Notebook on a nanobody binder for a DUF995 domain-containing protein from Ruegeria

The target was a DUF995 domain-containing protein from Ruegeria, and the binder was a nanobody of 121 residues. Nothing described here was made or tested in a laboratory: the structures are computed models, and every statement about binding is a prediction. Numbering runs sequentially along each chain as shown.

Target sequence: MFLRVLLVNAAVVTVFTHGIAWADPKPRGAKAADPNRVVELYRGKTQIWKVCGGGLYYGTDGQASAWCRKHKHIVALGTWRVDRNARVCREITWHWPEGESIRSKSDGVVCIEHVVAPDGSIWRSWPDESEWWSMSGDRGLLKGDRFKAQKKRRARKMGLKL

Starting nanobody sequence: QVQLVESGGGLVQAGGSLRLSCAASGYTFRYYVVGWFRQAPGKEREGVAAMFVSSGLTLYADSVKGRFTISRDKGKNTVYLQMDSLKPEDTATYYCAAIPGSRMDSDDYHWGQGTQVTVSS

Backbone model:
């Protein structure tokens, strides 16, 4: 909840308000990113998903796995790759028990585009989106498999291999 | 710019129902996850329901599972939270949030202004 640097004066003490998240247009003069550079941004890292209390791991061997705390028994398994146009594409399938059986549901192929701005920064967007995000200050892609034990436990319970 | 506007809050007696709406101005449902959060006075904001837009997979906090249903109307760019069997402990300000698939994890969710839900005993 909150905003307001403008209130350098006295009223700022309060509380307020909300950060408004802004997406930027594609950087002027942006060019295709180097796929190898993009691989290194993602490989061996976990993208945190605060809305579900979990995240998605981009494995060093091209495997991908995801976990959400909000569902006691859910786990996703799949793959990721970077293509020659520097798209990071992943395809994961969610698994969870329902009664005596295991239910599965694919996310389909999800791709994220990457460009490099004239200042060398890498920016990403969903394909065909007008909204772009700088990857400077890599706060949501954390080194390591951050939910490894949680994912292994759930996968094992369902007879799935991670 | 993407704007989220919640509506449908109000005062309701325990056992009743409300349907919250979140209208997204903008081009499409291109977000990876959309969801509902709530915050009661003196408590931290907590996630209530989420939907993975591509798969349609829905997730719920244990406290609302079976009573609340998240859904969307892709044609109207609108996300709903149907809240049934409401309890006094469901009293809170409810916020919708959208997370673009291209963003890193951050505090920069697109948030609405919130809508108040009050459940009387």
């Amino acid at each position: 909840m909150f905003l307001r640097v403008l209130l350098v004066n006295a009223a700022v003490v309060t509380v307020f308000t909300h950060g408004i998240a802004w997406a930027d247009p594609k950087p002027r003069g942006a060019k295709a990113a180097d796929p190898n550079r993009v691989v290194e941004l993602y490989r061996g890292k976990t993208q945190i998903w605060k809305v579900c209390g979990g995240g998605l791991y981009y494995g060093t061997d091209g495997q991908a796995s995801a976990w959400c705390r909000k569902h006691k028994h859910i786990v996703a398994l799949g793959t990721w790759r970077v293509d020659r146009n520097a798209r990071v594409c992943r395809e994961i399938t969610w698994h969870w028990p329902e009664g005596e059986s295991i239910r599965s549901k694919s996310d389909g192929v999800v791709c994220i585009e990457h460009v490099v701005a004239p200042d060398g920064s890498i920016w990403r967007s969903w394909p065909d989106e007008s909204e772009w995000w700088s990857m400077s200050g890599d706060r949501g892609l954390l080194k390591g498999d951050r939910f490894k034990a949680q994912k292994k436990r759930r996968a094992r319970k369902m007879g799935l291999k991670l | 710019q993407v704007q989220l506007v919640e509506s449908g809050g109000g005062l309701v007696q325990a056992g009743g129902s409300l349907r919250l709406s979140c209208a997204a101005s903008g081009y499409t449902f291109r977000y990876y996850v959309v969801g509902w959060f709530r915050q009661a006075p003196g408590k931290e904001r907590e996630g209530v329901a989420a939907m993975f837009v591509s798969s349609g997979l829905t997730l719920y906090a244990d406290s609302v599972k079976g009573r609340f249903t998240i859904s969307r109307d892709k044609g109207k760019n609108t996300v709903y939270l149907q809240m049934d069997s409401l309890k006094p402990e469901d009293t809170a300000t409810y916020y919708c949030a959208a997370i673009p698939g291209s963003r890193m994890d951050s505090d920069d969710y697109h948030w609405g202004q919130g809508t108040q839900v009050t459940v009387s005993s």

In its modelled pose, the starting design used all three of its loops. In the first, Tyr32 lay against Trp49, Arg90 and Trp126 of the target and hydrogen-bonded to the target's Arg90 and Asp107, while Val33 rested on the target's Val51. In the second, Phe52 met Trp49, Cys68 and Trp94 of the target, Leu57 met Ile74, Trp94 and Trp96, and Leu59 met Cys68 and His71. Ser55 hydrogen-bonded to the target's Asp107, and its backbone bonded to Lys105. In the third, the binder's Asp107 formed a salt bridge with the target's Lys50, and Tyr109 hydrogen-bonded to the backbone of the target's Val51. The site was thus largely greasy and aromatic, with a few charged spots. This design was the first reference.

1. Binding was evaluated for tyrosine 32 to isoleucine, which hurt binding in the prediction. Tyr32, in the first loop, had touched Trp49, Arg90 and Trp126 of the target and hydrogen-bonded to Arg90 and Asp107. The variant's modelled position was too uncertain for its new contacts to be read. Isoleucine is greasy but has neither ring nor hydroxyl, so losing the aromatic surface beside two tryptophans probably mattered. The reference stayed as it was.

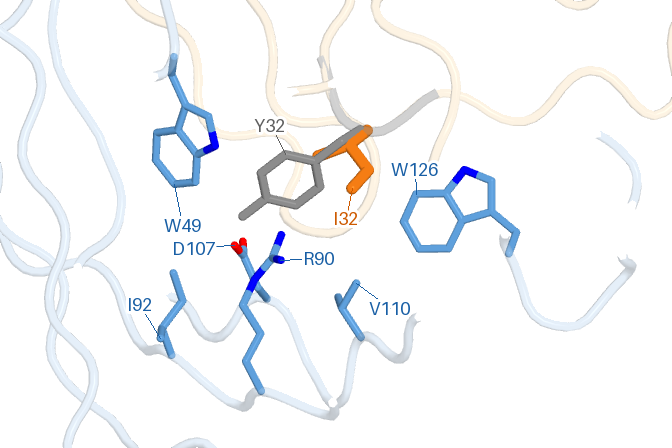
Close-up of tyrosine 32 to isoleucine, with the old side chain in gray, the new one in orange, and the target's Trp49, Arg90, Ile92, Asp107, Val110 and Trp126 in blue. Each close-up shows one of several predicted models, with close polar atoms joined by dashes; the text counts only contacts that most of the models share.

2. The variant carrying serine 55 to asparagine and tyrosine 109 to glutamine should bind the target less tightly than the reference, according to the prediction. Ser55, in the second loop, had hydrogen-bonded to the target's Asp107, with its backbone bonded to Lys105. Tyr109, in the third loop, had bonded to the backbone of Val51. No reliable contacts could be assigned to either new residue. Glutamine lacks tyrosine's ring, a possible cost, but the pair could not be separated. Neither substitution was kept.

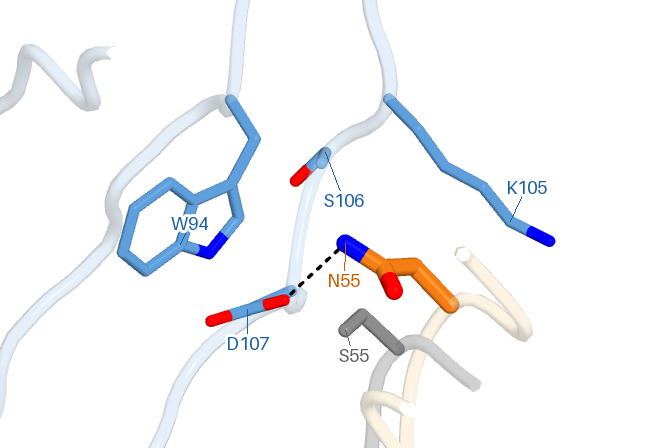
Close-up of serine 55 to asparagine, with the target's Trp94, Lys105, Ser106 and Asp107.

3. The binder was changed by aspartate 105 to glycine and aspartate 108 to asparagine. What followed for binding was a predicted impairment. Both positions are in the third loop. Asp105 had rested on the target's Gly140, whereas Asp108 had only grazed Ala21. The model did not settle on a pose clear enough to show what replaced them. Glycine has no side chain with which to cover Gly140, which may explain part of the loss. The reference was unchanged.

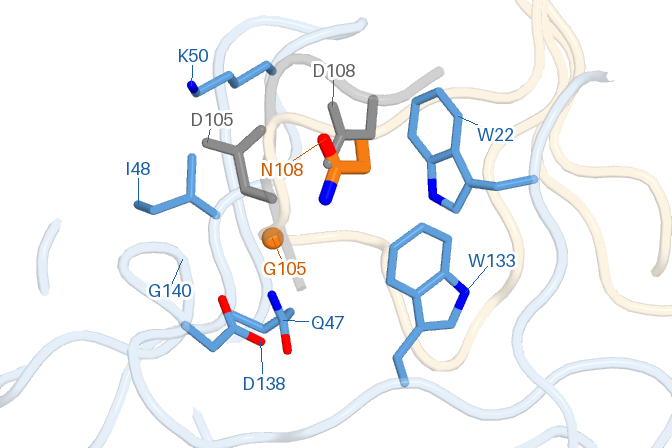
Close-up of aspartate 105 to glycine and aspartate 108 to asparagine, with the target's Trp22, Gln47, Ile48, Lys50, Trp133, Asp138 and Gly140.

4. The predicted affinity for the target decreased in the variant with phenylalanine 52 to arginine and glycine 101 to threonine. Phe52, in the second loop, had been set among Trp49, Cys68 and Trp94 of the target. Gly101, in the third, had come only marginally near Ile112 and Trp126. The new contacts were left unresolved. Arginine put a positive charge where a greasy ring had been, a likely poor exchange in that pocket, though threonine's share was unknown. Both substitutions were dropped.

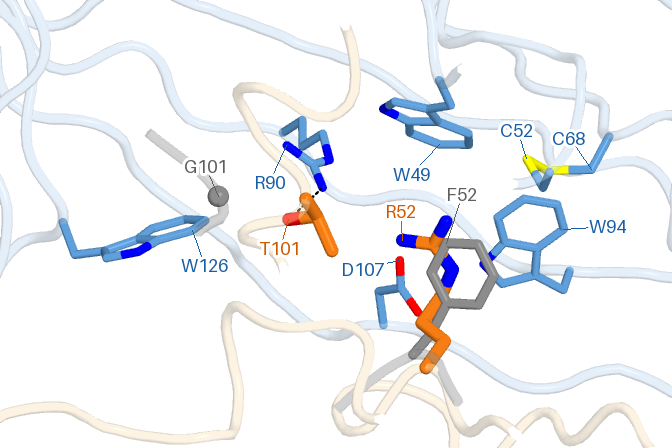
Close-up of phenylalanine 52 to arginine and glycine 101 to threonine, with the target's Trp49, Cys52, Cys68, Arg90, Trp94, Asp107 and Trp126.

5. It would seem that proline 100 to tryptophan together with aspartate 105 to glutamate left the predicted affinity for the target lower. In the third loop, Pro100 had lain on the target's Trp133 and Asp105 on Gly140. The variant gave no dependable view of either contact. Glutamate kept the charge of aspartate, so charge loss could not be the explanation here; the added bulk, especially of tryptophan, may have been hard to accommodate. The reference was retained.

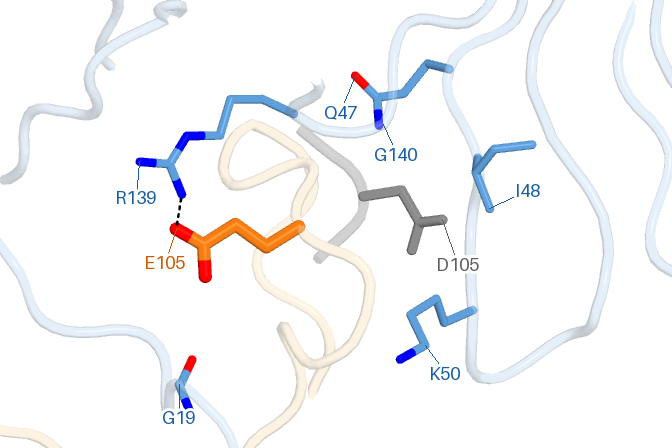
Close-up of aspartate 105 to glutamate, with the target's Gly19, Gln47, Ile48, Lys50, Arg139 and Gly140.

6. When introduced into this binder, leucine 59 to histidine and tyrosine 109 to methionine impaired predicted binding to the target. Leu59, at the end of the second loop, had covered the target's Cys68 and His71. Tyr109 had hydrogen-bonded to the backbone of Val51. The replacements' own contacts remained unclear. Methionine is greasy but has no hydroxyl to renew that bond, and histidine is more polar than leucine; either change could have contributed. Neither was carried forward.

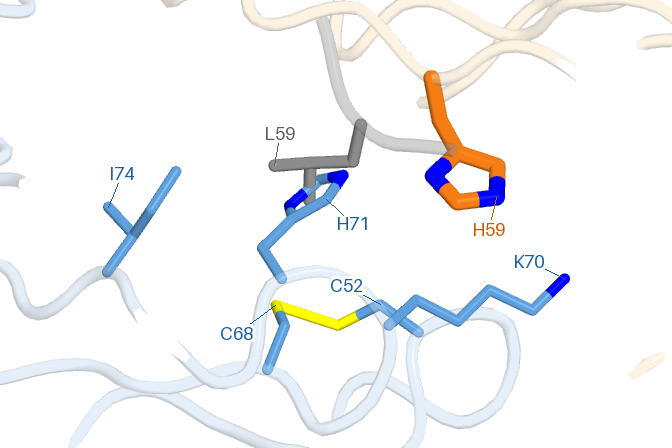
Close-up of leucine 59 to histidine, with the target's Cys52, Cys68, Lys70, His71 and Ile74.

7. Binding was evaluated for valine 33 to methionine with aspartate 108 to isoleucine, which hurt binding in the prediction. Val33, in the first loop, had rested on the target's Val51, and Asp108, in the third, had been only near Ala21. With the modelled pose in doubt, no new contacts could be named. Methionine is still greasy and so not an obvious mismatch for Val51; the contacts did not show which substitution was responsible. The reference stood.

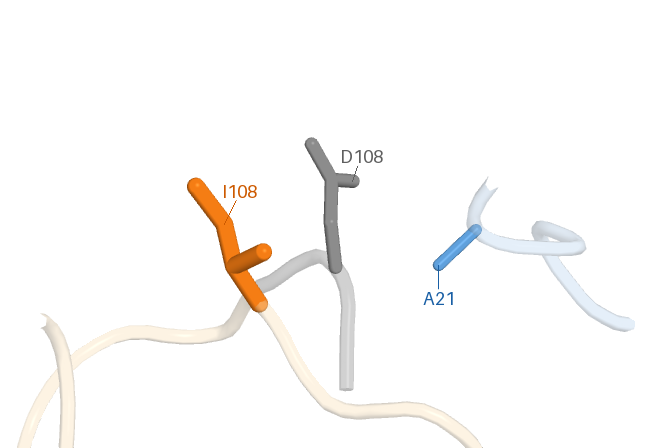
Close-up of aspartate 108 to isoleucine, with the variant laid onto the earlier design's pose and the target's Ala21 shown.

8. The variant with serine 54 to arginine and serine 55 to phenylalanine was predicted to bind the target less tightly than the reference. Ser54, in the second loop, had been at the margin of Asp107 and Val110 of the target. Its neighbor Ser55 had made a hydrogen bond to Asp107 and a backbone bond to Lys105. The new arrangement could not be trusted in detail. Phenylalanine cannot replace the serine side chain's hydrogen bond, a plausible source of loss, although arginine changed at the same time. Both serines were kept.

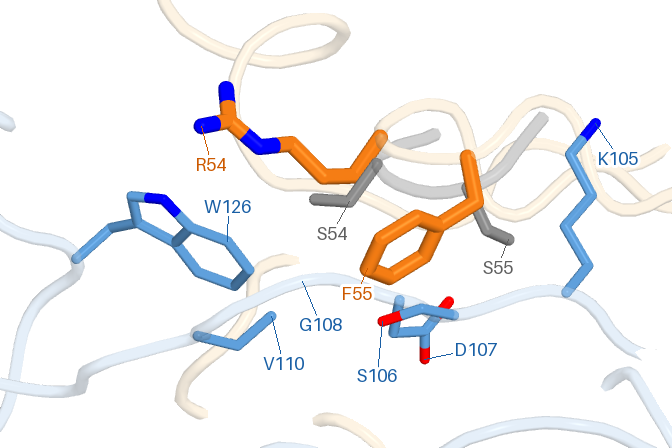
Close-up of serine 55 to phenylalanine and serine 54 to arginine, with the variant laid onto the earlier design's pose and the target's Lys105, Ser106, Asp107, Gly108, Val110 and Trp126 shown.

9. The binder was changed by serine 54 to threonine and isoleucine 99 to valine. What followed for binding was, again by prediction, impairment. Ser54 had made only slight contact with Asp107 and Val110 of the target, while Ile99, in the third loop, had lain against Val51. Neither new side chain could be placed with assurance. Valine is smaller than isoleucine and may have filled the space by Val51 less well, but both changes were mild and the cause stayed open. The reference was not altered.

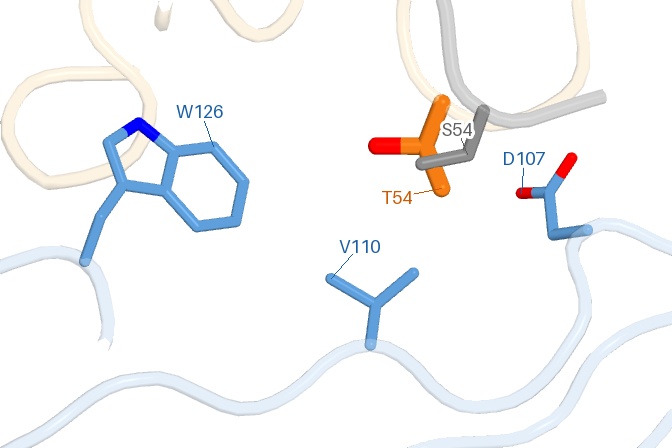
Close-up of serine 54 to threonine, with the target's Asp107, Val110 and Trp126.

10. The predicted affinity of the tyrosine 109 to glutamate variant for the target decreased. This substitution was made alone. Tyr109 had hydrogen-bonded through its side chain to the backbone of the target's Val51, and the model offered no firm contact for the glutamate. Like the glutamine and methionine tried there earlier, glutamate lacked the aromatic ring and its hydroxyl, which probably explains why it was a poor substitute. Tyr109 remained.

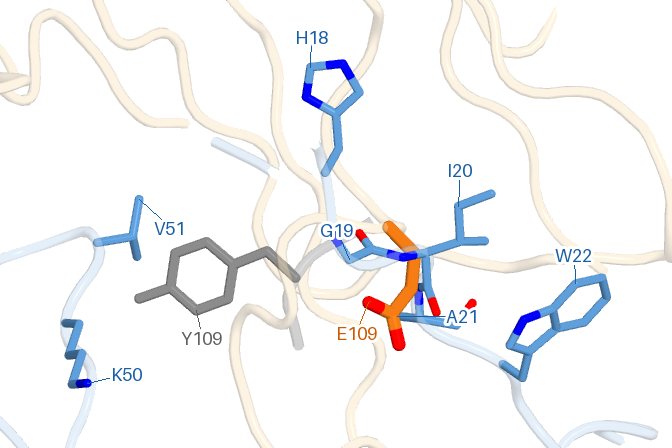
Close-up of tyrosine 109 to glutamate, with the variant laid onto the earlier design's pose and the target's His18, Gly19, Ile20, Ala21, Trp22, Lys50 and Val51 shown.

11. It would seem that tyrosine 32 to phenylalanine left affinity for the target much higher, as far as the prediction goes. Tyr32 had touched Trp49, Arg90 and Trp126 of the target and hydrogen-bonded to Arg90 and Asp107. Phe32 kept only the contact with Trp49, and the whole pose shifted. Phe52 gained Cys52 but lost Trp94, and contacts from Phe37 to Val51 and Leu59 to Cys68 also went. The contact count does not explain the gain. Perhaps a ring without a hydroxyl suited this greasy spot better; isoleucine, greasy but ringless, had not sufficed. Phe32 entered the new reference.

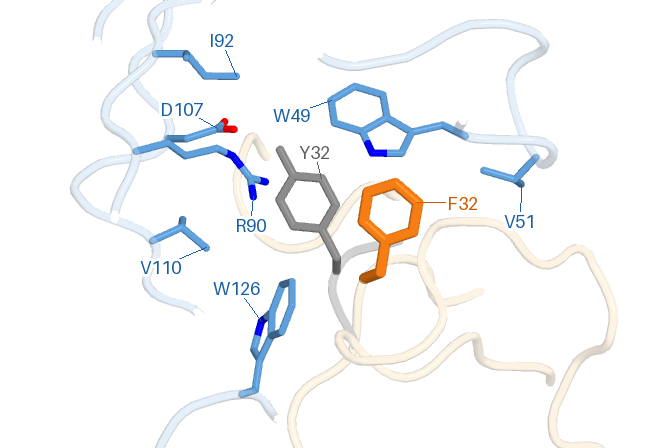
Close-up of tyrosine 32 to phenylalanine, with the target's Trp49, Val51, Arg90, Ile92, Asp107, Val110 and Trp126.

12. When introduced into the new reference, serine 54 to asparagine and leucine 57 to isoleucine improved predicted binding to the target. Both are in the second loop. Ser54 had barely reached the target's Asp107 and Val110; Asn54 lay against Asp107. Ile57 kept all of Leu57's contacts, with Ile74, Trp94 and Trp96. The binder's own Asp107 lost some packing on the target's Lys50. Asparagine's larger polar side chain may have helped beside the aspartate, but the two substitutions were not tested apart. Both were carried forward.

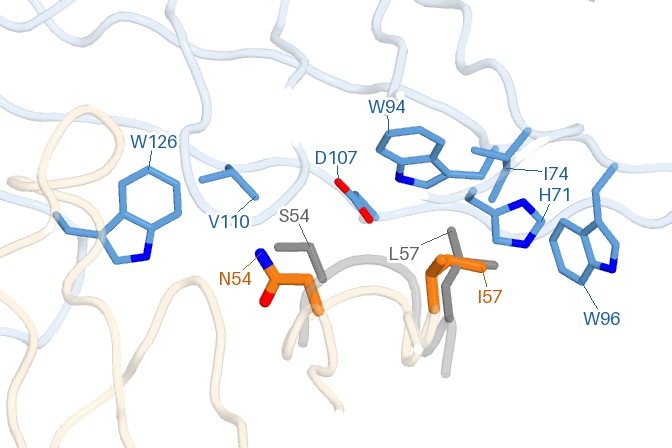
Close-up of leucine 57 to isoleucine and serine 54 to asparagine, with the target's His71, Ile74, Trp94, Trp96, Asp107, Val110 and Trp126.

13. Binding was evaluated for phenylalanine 32 to tyrosine, which hurt binding in the prediction. This restored the starting residue within the improved background. Phe32 had touched the target's Trp49 and Trp126; Tyr32 kept Trp49, gave up Trp126, and gained Val110 plus a hydrogen bond to Asp107. The pose moved, and the third loop lost the contact of Pro100 with Glu131 and the backbone bond of Gly101 to Glu129. The added polar hydroxyl was probably not repaid by its new bond. Phe32 stayed in the reference.

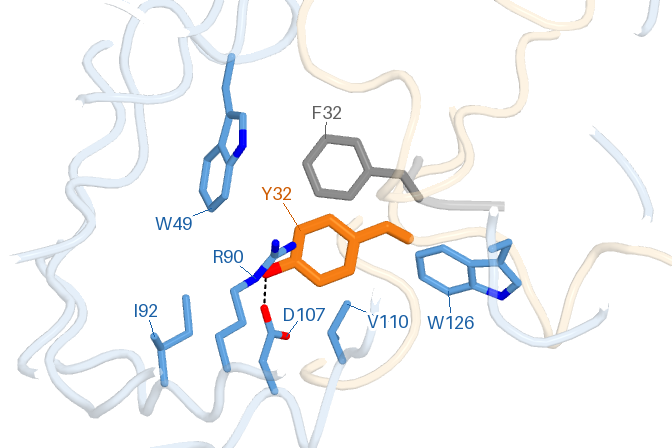
Close-up of phenylalanine 32 to tyrosine, with the target's Trp49, Arg90, Ile92, Asp107, Val110 and Trp126.

14. The variant with glycine 101 to leucine and serine 102 to alanine should, by prediction, bind the target far less tightly than the reference. In the third loop, Gly101 had made a backbone hydrogen bond to the target's Glu129, and Leu101 instead lay on Trp126. Ala102 kept the backbone bond to Arg124 but exchanged Trp133 for Trp126. The pose shifted, and Phe32 lost Trp49, Phe52 lost Cys52 and Ile99 lost Val51. Leucine's bulk may have displaced the loop, though the pair was not split. Gly101 and Ser102 were retained.

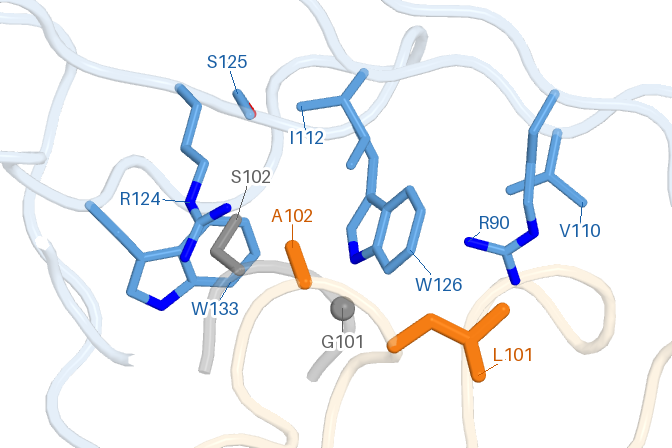
Close-up of serine 102 to alanine and glycine 101 to leucine, with the target's Arg90, Val110, Ile112, Arg124, Ser125, Trp126 and Trp133.

15. The binder was changed by phenylalanine 29 to leucine and valine 33 to methionine. What followed for binding was a predicted enhancement. Phe29, in the first loop, had no steady contact with the target, whereas Leu29 settled against Ser130 and Glu131. Met33 held the same Val51 contact as valine. Nearby, Tyr27 gained Ala23 and a hydrogen bond to the backbone of Ser130, and Gln3 gained Gly19; Asn54 lost Asp107, Leu59 lost Cys52 and Pro100 lost Glu131. Leucine's smaller size may have let the first loop sit closer, but the credit could not be divided. Both substitutions were kept.

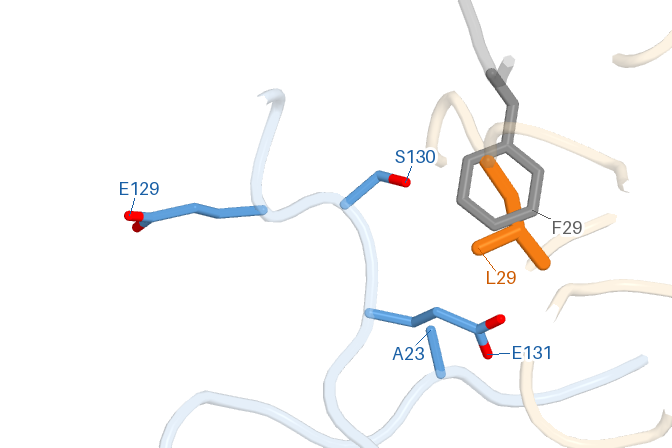
Close-up of phenylalanine 29 to leucine, with the target's Ala23, Glu129, Ser130 and Glu131.

The last reference was the best design overall, and its predicted binding was far better than that of the starting nanobody. It differed by five substitutions: phenylalanine 29 to leucine, tyrosine 32 to phenylalanine, valine 33 to methionine, serine 54 to asparagine and leucine 57 to isoleucine.

Final nanobody sequence: QVQLVESGGGLVQAGGSLRLSCAASGYTLRYFMVGWFRQAPGKEREGVAAMFVNSGITLYADSVKGRFTISRDKGKNTVYLQMDSLKPEDTATYYCAAIPGSRMDSDDYHWGQGTQVTVSS

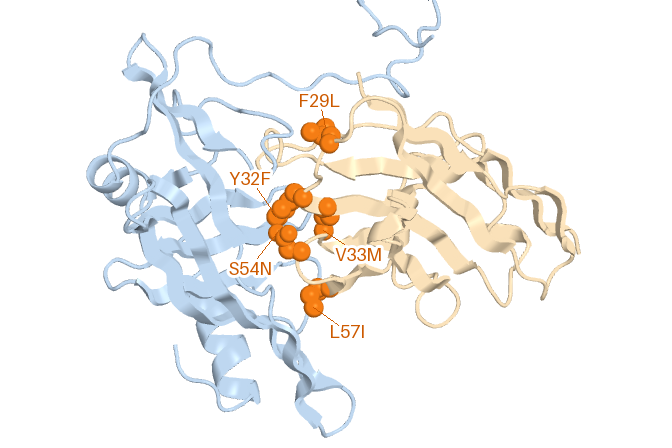
The whole final complex, with the target in pale blue, the binder in pale orange, and the side chains that differ from the start shown as orange spheres.

What this target wants from a binder, as far as the predictions favor anything, is a greasy, aromatic center held in place by a few polar contacts. The clearest lesson was at position 32, beside the target's Trp49 and Trp126: phenylalanine was favored, while tyrosine was worse in two backgrounds and isoleucine was worse than tyrosine. At position 109, by Val51, tyrosine was favored. Glutamate failed there alone, and glutamine and methionine appeared only in losing pairs.

Other lessons are less certain because substitutions came together. Phe52, among Trp49, Cys52 and Cys68, seems best left greasy and uncharged. Isoleucine at 57 kept its contacts with Ile74, Trp94 and Trp96, and leucine at 59 fits the greasy edge near His71. Ser55, bonded to Asp107 and Lys105, is better kept small and polar. Position 54 accepted asparagine in a winning pair, but arginine and threonine only in losing ones. Leucine at 29 and methionine at 33 won together, yet methionine had also been part of a losing pair, so its own value is unsettled.

In the third loop, the binder's Asp107 pairs its negative charge with the target's Lys50 and was never varied. Asp105, against Gly140, is best left alone, since both glycine and glutamate came in losing pairs. Gly101 and Ser102 also merit caution: their joint replacement was predicted to be far worse. The things to avoid are charge in the aromatic center, an exposed hydroxyl at position 32, loss of the ring at 32 or 109, and added bulk at 101.